Side-chain substitutions in a nanobody against an FeS cluster biogenesis protein

The target was this sequence from an FeS cluster biogenesis domain-containing protein of Listeriaceae: MNLTFTPAAIRRIELLRGYLPGRLHLDYSTEGCVCENSGIFRLRLVTEPTSEDIEFTSNLGPILIKKWTAVFLEEALTIDFNPKTTALILKSTGQYYNQNLLFADTAGNFIYPNIT

The starting binder was this nanobody: DVQLVESGGGLVQAGGSLRLSCAASGFTFSRRPMYWGRQAPGKGREWVSGISSSGSLIYYASSVKGRFTISRDNAKNTLYLQMNNLKPEDTALYYCATHGYYDPSSNRFYFYWGQGTQVTVSS

Computed backbone of the complex, before any changes:
């Protein structure tokens, strides 16, 4: 399993993150309701991996993911950046997983660029 | 057009075994991950096990690890769950599921679920 960040995505992530500490985690959030059949992917900084986390290889070092989420991802994924929408994208060759991939800090707050 | 049909549920004594099957149609089975979930009476649905499209990555919930075995037969479009050493707490409606599609309007990734097969484990 391998995750590749494009150069534009790396620049965007470094801009958003700055010097915030933590490990990158790829989340898939469901709402926990039995009638829920969907979820949203996001990036998150986490302080420590849990026993439910595994690592997968990336060009930014090991990336954390929950083992149950990893089962449904394809073996090669890309995080890209769309300059027209200013959004990070999670995709494979065959499909998108998310076209507005948000990035959260360790407290779970979304990180946005500082625009004046 | 996606259809997931579970079978193989039933009544079994504690310590016994059952093998669940999920017949899949309406999609390219060999290119999709597959899951088993369950819902006990009065409880929420939980994931039991999952298997990647190639079978190279497998997940088990801690409550079933070592007792349950997930497998798939891509030639028959069928997902299996071998359940050994069954306990009364395994009593539930068992569902199979697969990831479905990305919806750009909601930015969500959707799953398809079957109707379920009942497993009842008596003491």

The site on the target comprised a helical patch from Lys67 to Phe72, strands bearing Tyr28 and Ser38 to Phe41, and loops around Cys35 and Tyr97. Residues are numbered sequentially along each chain, not by an antibody scheme. All structures and outcomes were computed, and none was measured experimentally.

The first design put histidine in place of Tyr110 in the binder's CDR3 loop, and was predicted to bind about as strongly as the start. Either ring rested against target Ser38. Framework Arg45 and Trp113 gained hydrogen bonds to target Asn37 without evident benefit, and the start remained the running best.

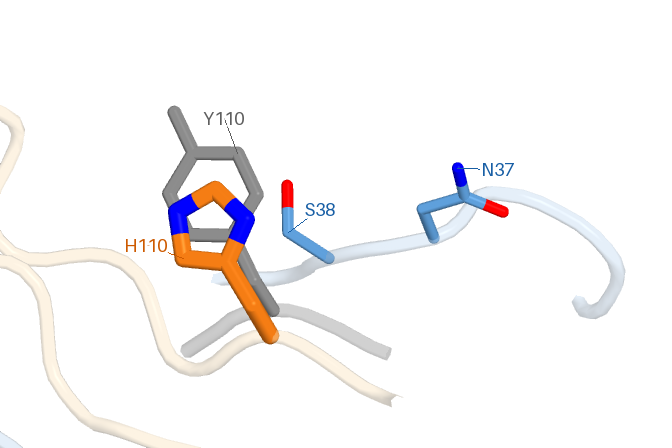
Histidine (orange) in place of Tyr110 (gray), with target Asn37 and Ser38 (blue). These views use one predicted model apiece and draw its polar contacts as dashes; the text follows the consensus of the predictions, so the two can differ.

Phenylalanine in place of Tyr102, also in CDR3, seemed to leave predicted affinity where it was. The ring still lay along target Tyr96 to Gln99, and the lost hydrogen bond to the Gln99 backbone apparently mattered little.

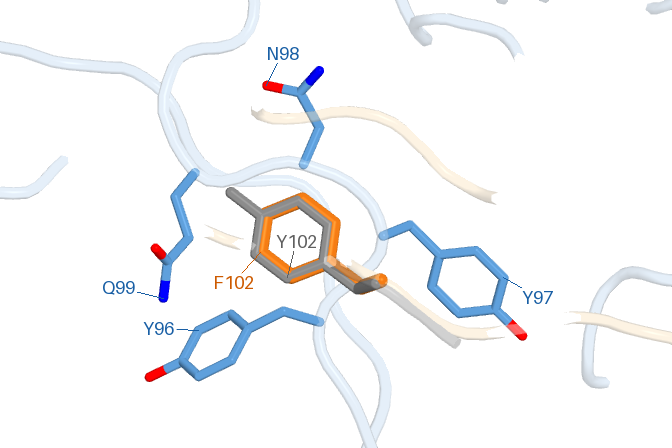
Phenylalanine in place of Tyr102, with target Tyr96 to Gln99.

Isoleucine in place of Phe111 in CDR3 was classed as roughly preserving predicted affinity. It gave up contact with target Tyr28 but kept both the packing against target Phe72 and the main-chain hydrogen bond with target Asn37.

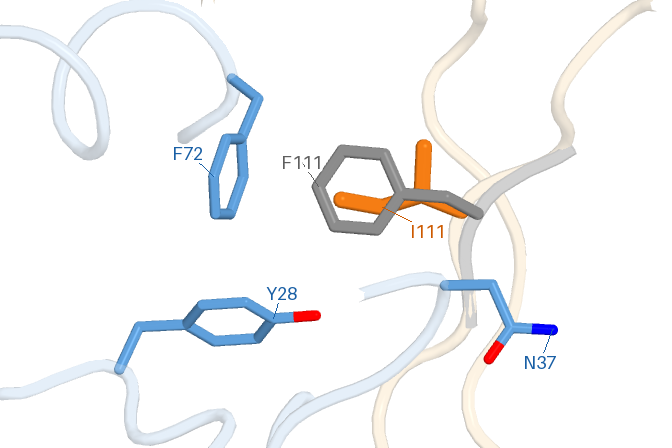
Isoleucine in place of Phe111, with target Tyr28, Asn37 and Phe72.

With leucine in place of Gly50 in CDR2, the binder was predicted to underperform the running best. Glycine had only grazed target Val71, whereas leucine pressed against Lys67, Trp68 and Val71. Binder Pro33, Leu57 and Tyr59 lost contacts with that helical patch, suggesting that the added bulk displaced its neighbors.

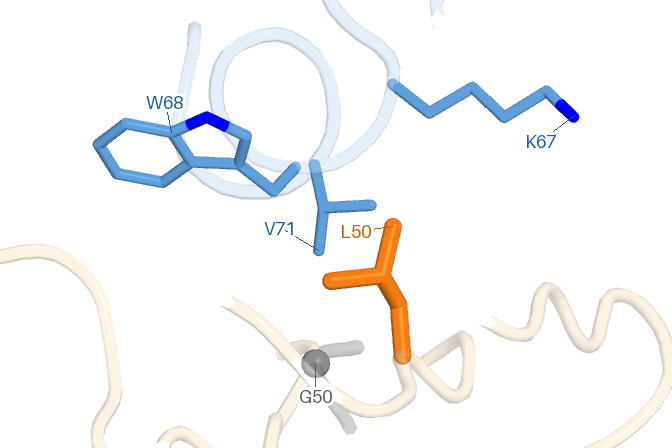
Leucine in place of Gly50, with target Lys67, Trp68 and Val71.

A design with glutamine in place of Ser56 in CDR2 was modelled as neither appreciably stronger nor weaker. Serine scarcely reached target Glu75 and glutamine found no lasting partner, consistent with a position at the rim.

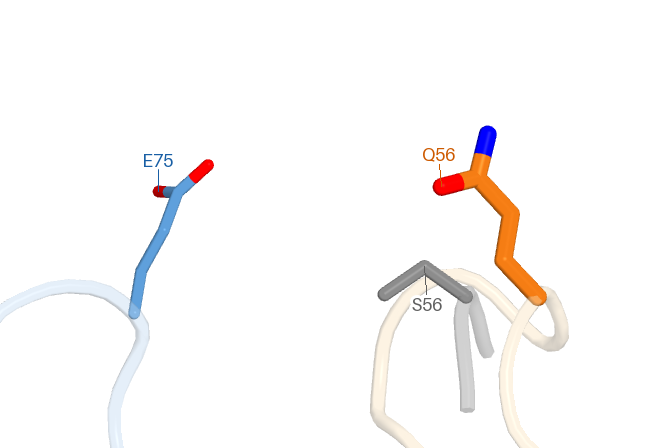
Glutamine in place of Ser56, with target Glu75.

Isoleucine in place of Phe109 in CDR3 appeared to leave predicted affinity far higher, and this design became the running best. The residue kept its backbone hydrogen bonds to target Tyr28 and Gly39 and its packing against target Phe41 and Tyr97, while trading contact with Gln95 for packing against Tyr28. Binder Tyr35 and His99 also gained contacts with target Trp68 and Phe72, respectively. A compact aliphatic group probably fitted among the target's aromatic rings better than another ring did.

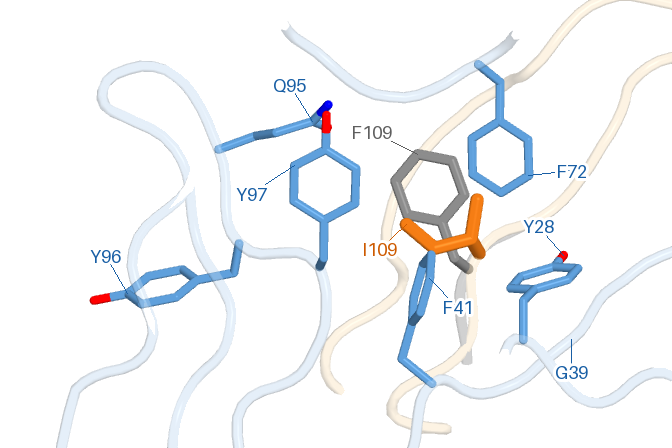
Isoleucine in place of Phe109, with target Tyr28, Gly39, Phe41, Gln95 and Tyr97.

Leucine in place of the new Ile109 was classed as lowering predicted affinity. It touched target Phe72 instead of Phe41, and binder Tyr35 lost its packing against target Trp68. Because these side chains are isomers, the result pointed to shape rather than size.

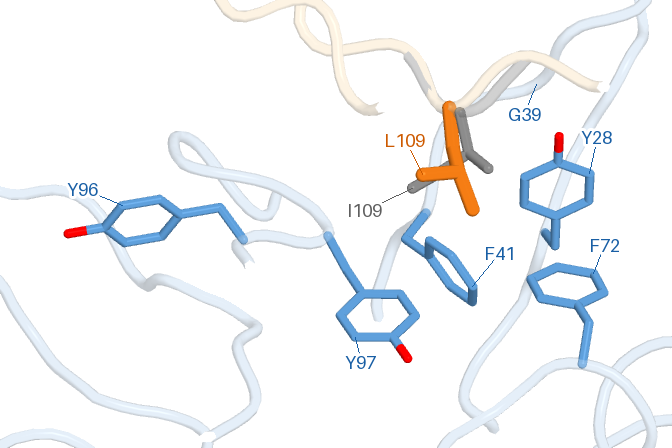
Leucine in place of Ile109, with target Tyr28, Phe41, Phe72 and Tyr97.

With methionine in place of Ile109, the binder was expected to fall short of the running best. Its partners, target Tyr28, Gly39, Phe41 and Tyr97, were unchanged, so the contacts did not explain the decline. Methionine's flexibility may have been a cost.

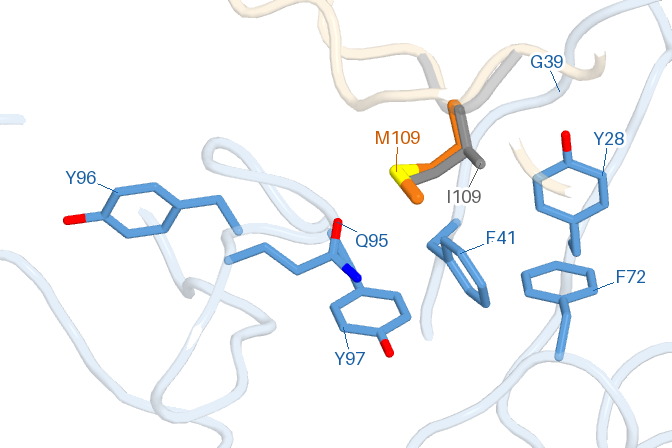
Methionine in place of Ile109, with target Tyr28, Gly39, Phe41 and Tyr97.

Serine in place of Arg108 in CDR3, built on the running best, gave a weaker predicted binder. Arginine had hydrogen-bonded to the side chain and backbone of target Ser38 and lain against Ser38 and Gly39. Serine seemed too short to do more than brush this strand, and binder Tyr102 also lost its hydrogen bond to target Gln99.

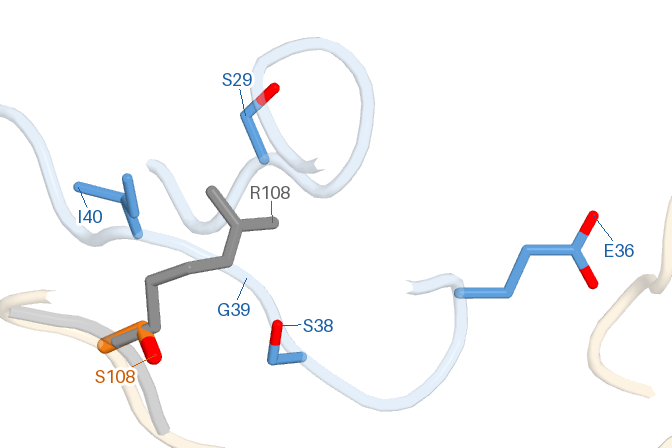
Serine in place of Arg108, with target Ser38, Gly39 and Ile40.

Leucine in place of Phe111 seemed to leave predicted affinity far lower. It retained target Asn37 and Phe72 as partners, but neither it nor binder Ile109 lay against target Tyr28, and binder Tyr35 lost packing against target Trp68. Isoleucine at 111 had given up Tyr28 harmlessly when residue 109 was phenylalanine, so side-chain shape or the changed background may have made the difference.

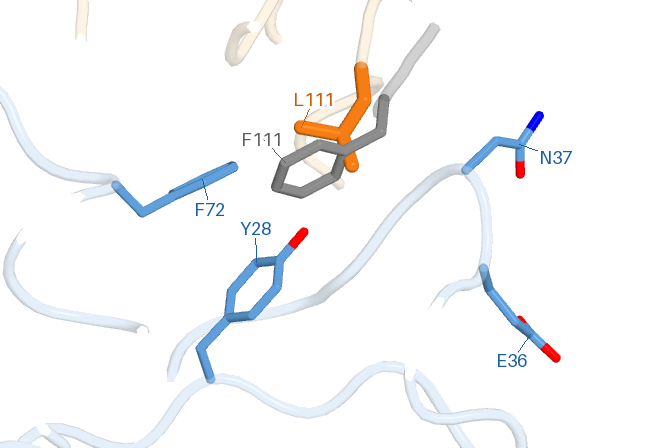
Leucine in place of Phe111, with target Tyr28, Asn37 and Phe72.

Tyrosine in place of Ile109 was classed as sharply lowering predicted affinity. The backbone hydrogen bonds survived, but the side chain met target Phe72 instead of Tyr28. Like phenylalanine before it, tyrosine was probably too bulky here.

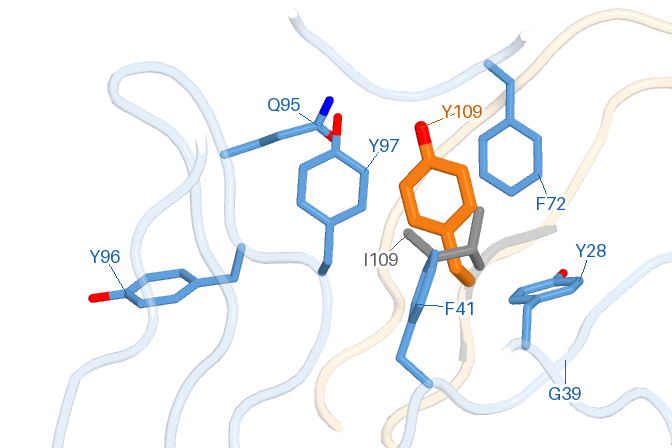
Tyrosine in place of Ile109, with target Tyr28, Phe41, Phe72 and Tyr97.

With proline in place of Tyr35 in CDR1, the binder was predicted to trail the running best by a wide margin. Tyrosine had covered target Trp68, Val71 and Phe72 and hydrogen-bonded to the Trp68 backbone. Proline, small and unable to donate such a bond, reached only Phe72. Binder Ile109 and Phe111 also lost their hold on target Tyr28, suggesting a broader shift.

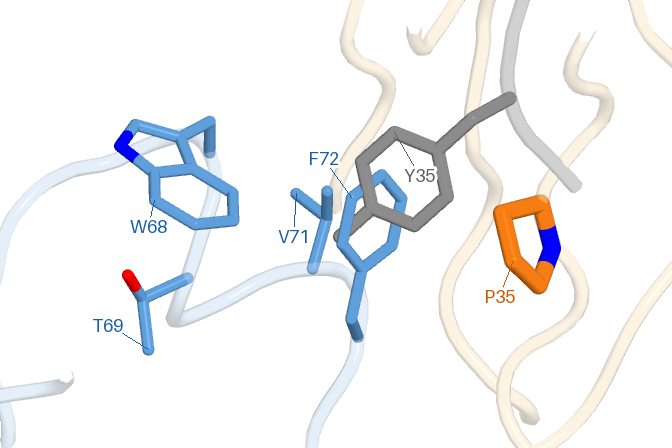
Proline in place of Tyr35, with target Trp68, Val71 and Phe72.

A design with tyrosine in place of Phe111 was modelled as a much weaker binder. The residue now hydrogen-bonded to target Tyr28 instead of packing against it. Binder Ile109 lost its own hydrogen bond and packing there, while the hydrogen bond from binder Tyr35 moved from target Trp68 to Val71. Accommodating the hydroxyl apparently disturbed the surrounding interface.

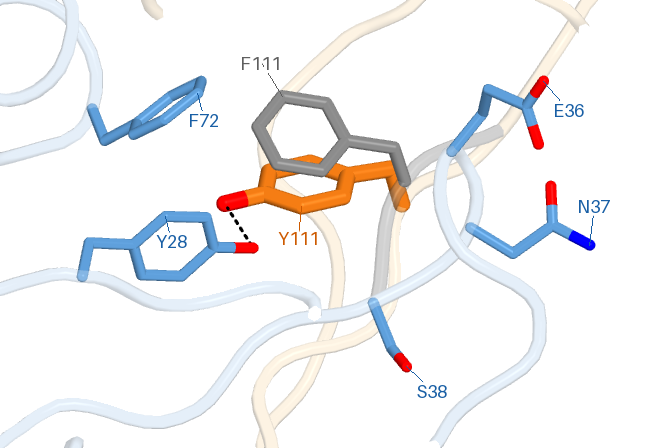
Tyrosine in place of Phe111, with target Tyr28, Asn37, Ser38 and Phe72.

Alanine in place of Pro33 in CDR1 appeared to leave predicted affinity higher, and it joined Ile109 in the running best. Alanine touched target Val71 and Phe72 just as proline had. Elsewhere, framework Arg45 gained contact with target Cys35, and framework Trp47 met target Val34 and hydrogen-bonded to its backbone, although binder Ile109 and Trp113 lost packing against target Tyr28 and Asn37, respectively. Removing the rigid proline may have let the binder settle differently.

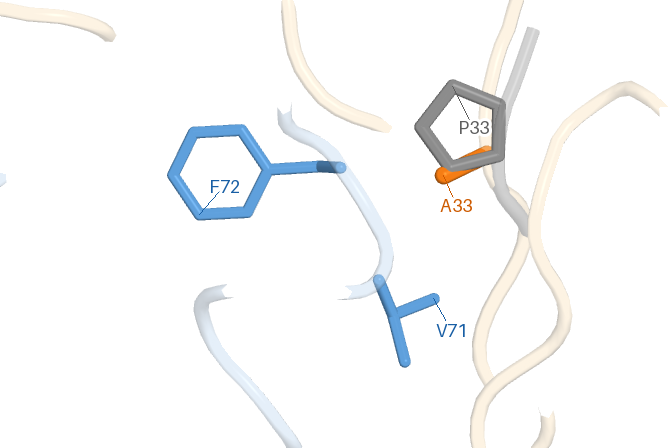
Alanine in place of Pro33, with target Val71 and Phe72.

Valine in place of Ser52 in CDR2 was classed as greatly lowering predicted affinity. Both residues lay against target Val71, and the loss of a backbone hydrogen bond from binder Tyr102 to target Gln95 did not clearly explain so large an effect.

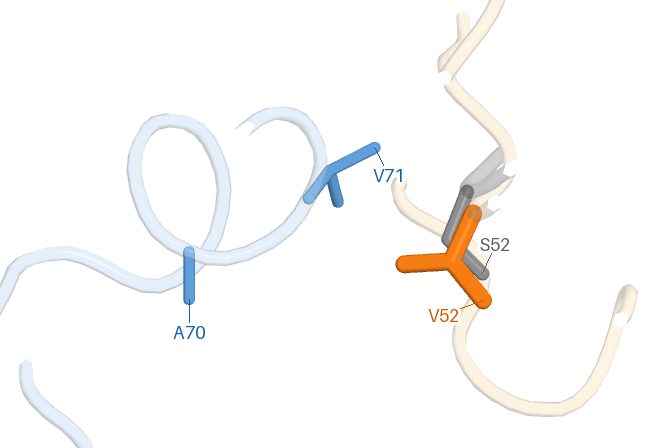
Valine in place of Ser52, with target Ala70 and Val71.

With glutamate in place of Tyr35, the binder was expected to fall far below the running best. Glutamate only skimmed target Trp68 and Phe72, the hydrogen bond to Trp68 vanished, and framework Arg45 and Trp47 lost their new contacts. As with proline, the missing ring was a likely cause, perhaps compounded by a charge beside a nonpolar surface.

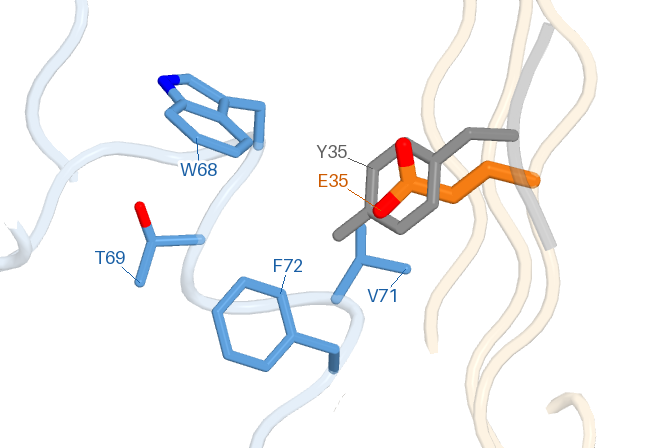
Glutamate in place of Tyr35, with target Trp68, Val71 and Phe72.

Arginine in place of Tyr59 in CDR2 gave a far weaker predicted binder. Tyrosine had rested against target Lys67 and Trp68. Repulsion between arginine and that lysine was plausible, but the complex could not be modelled reliably enough to tell.

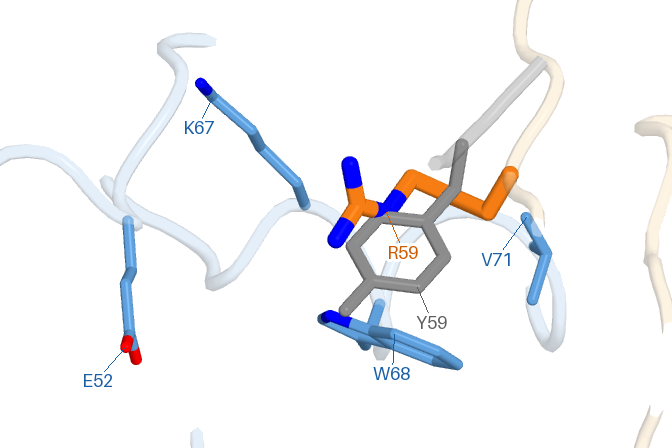
Arginine in place of Tyr59, with target Glu52, Lys67, Trp68 and Val71.

The best design overall combined Ala33 and Ile109, had a confidently modelled interface, and was predicted to bind far better than the start: DVQLVESGGGLVQAGGSLRLSCAASGFTFSRRAMYWGRQAPGKGREWVSGISSSGSLIYYASSVKGRFTISRDNAKNTLYLQMNNLKPEDTALYYCATHGYYDPSSNRIYFYWGQGTQVTVSS

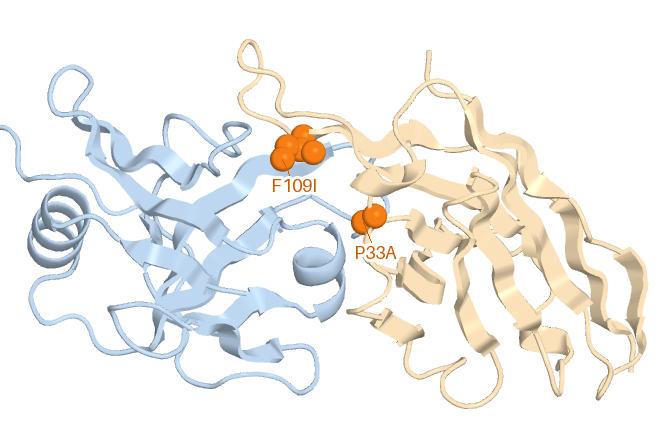
The final complex, with the target pale blue, the binder pale orange, and binder Ala33 and Ile109 side chains as orange spheres.

Against the target's strands and nearby aromatic residues, the predictions favored a CDR3 with compact, beta-branched isoleucine at 109, long, hydrogen-bonding arginine at 108 and phenylalanine at 111. Against the helical patch, they favored binder tyrosines at 35 and 59 alongside small residues: alanine at 33, glycine at 50 and serine at 52. Framework Arg45, Trp47 and Trp113 extended the interface onto the loop around target Cys35, while binder positions 56, 102 and 110 tolerated the substitutions tried. The predictions argued against aromatic rings, leucine or methionine at 109, a short side chain at 108, added bulk at 50 or 52, loss of the tyrosine at 35 or 59, and, with Ile109 present, leucine or tyrosine at 111.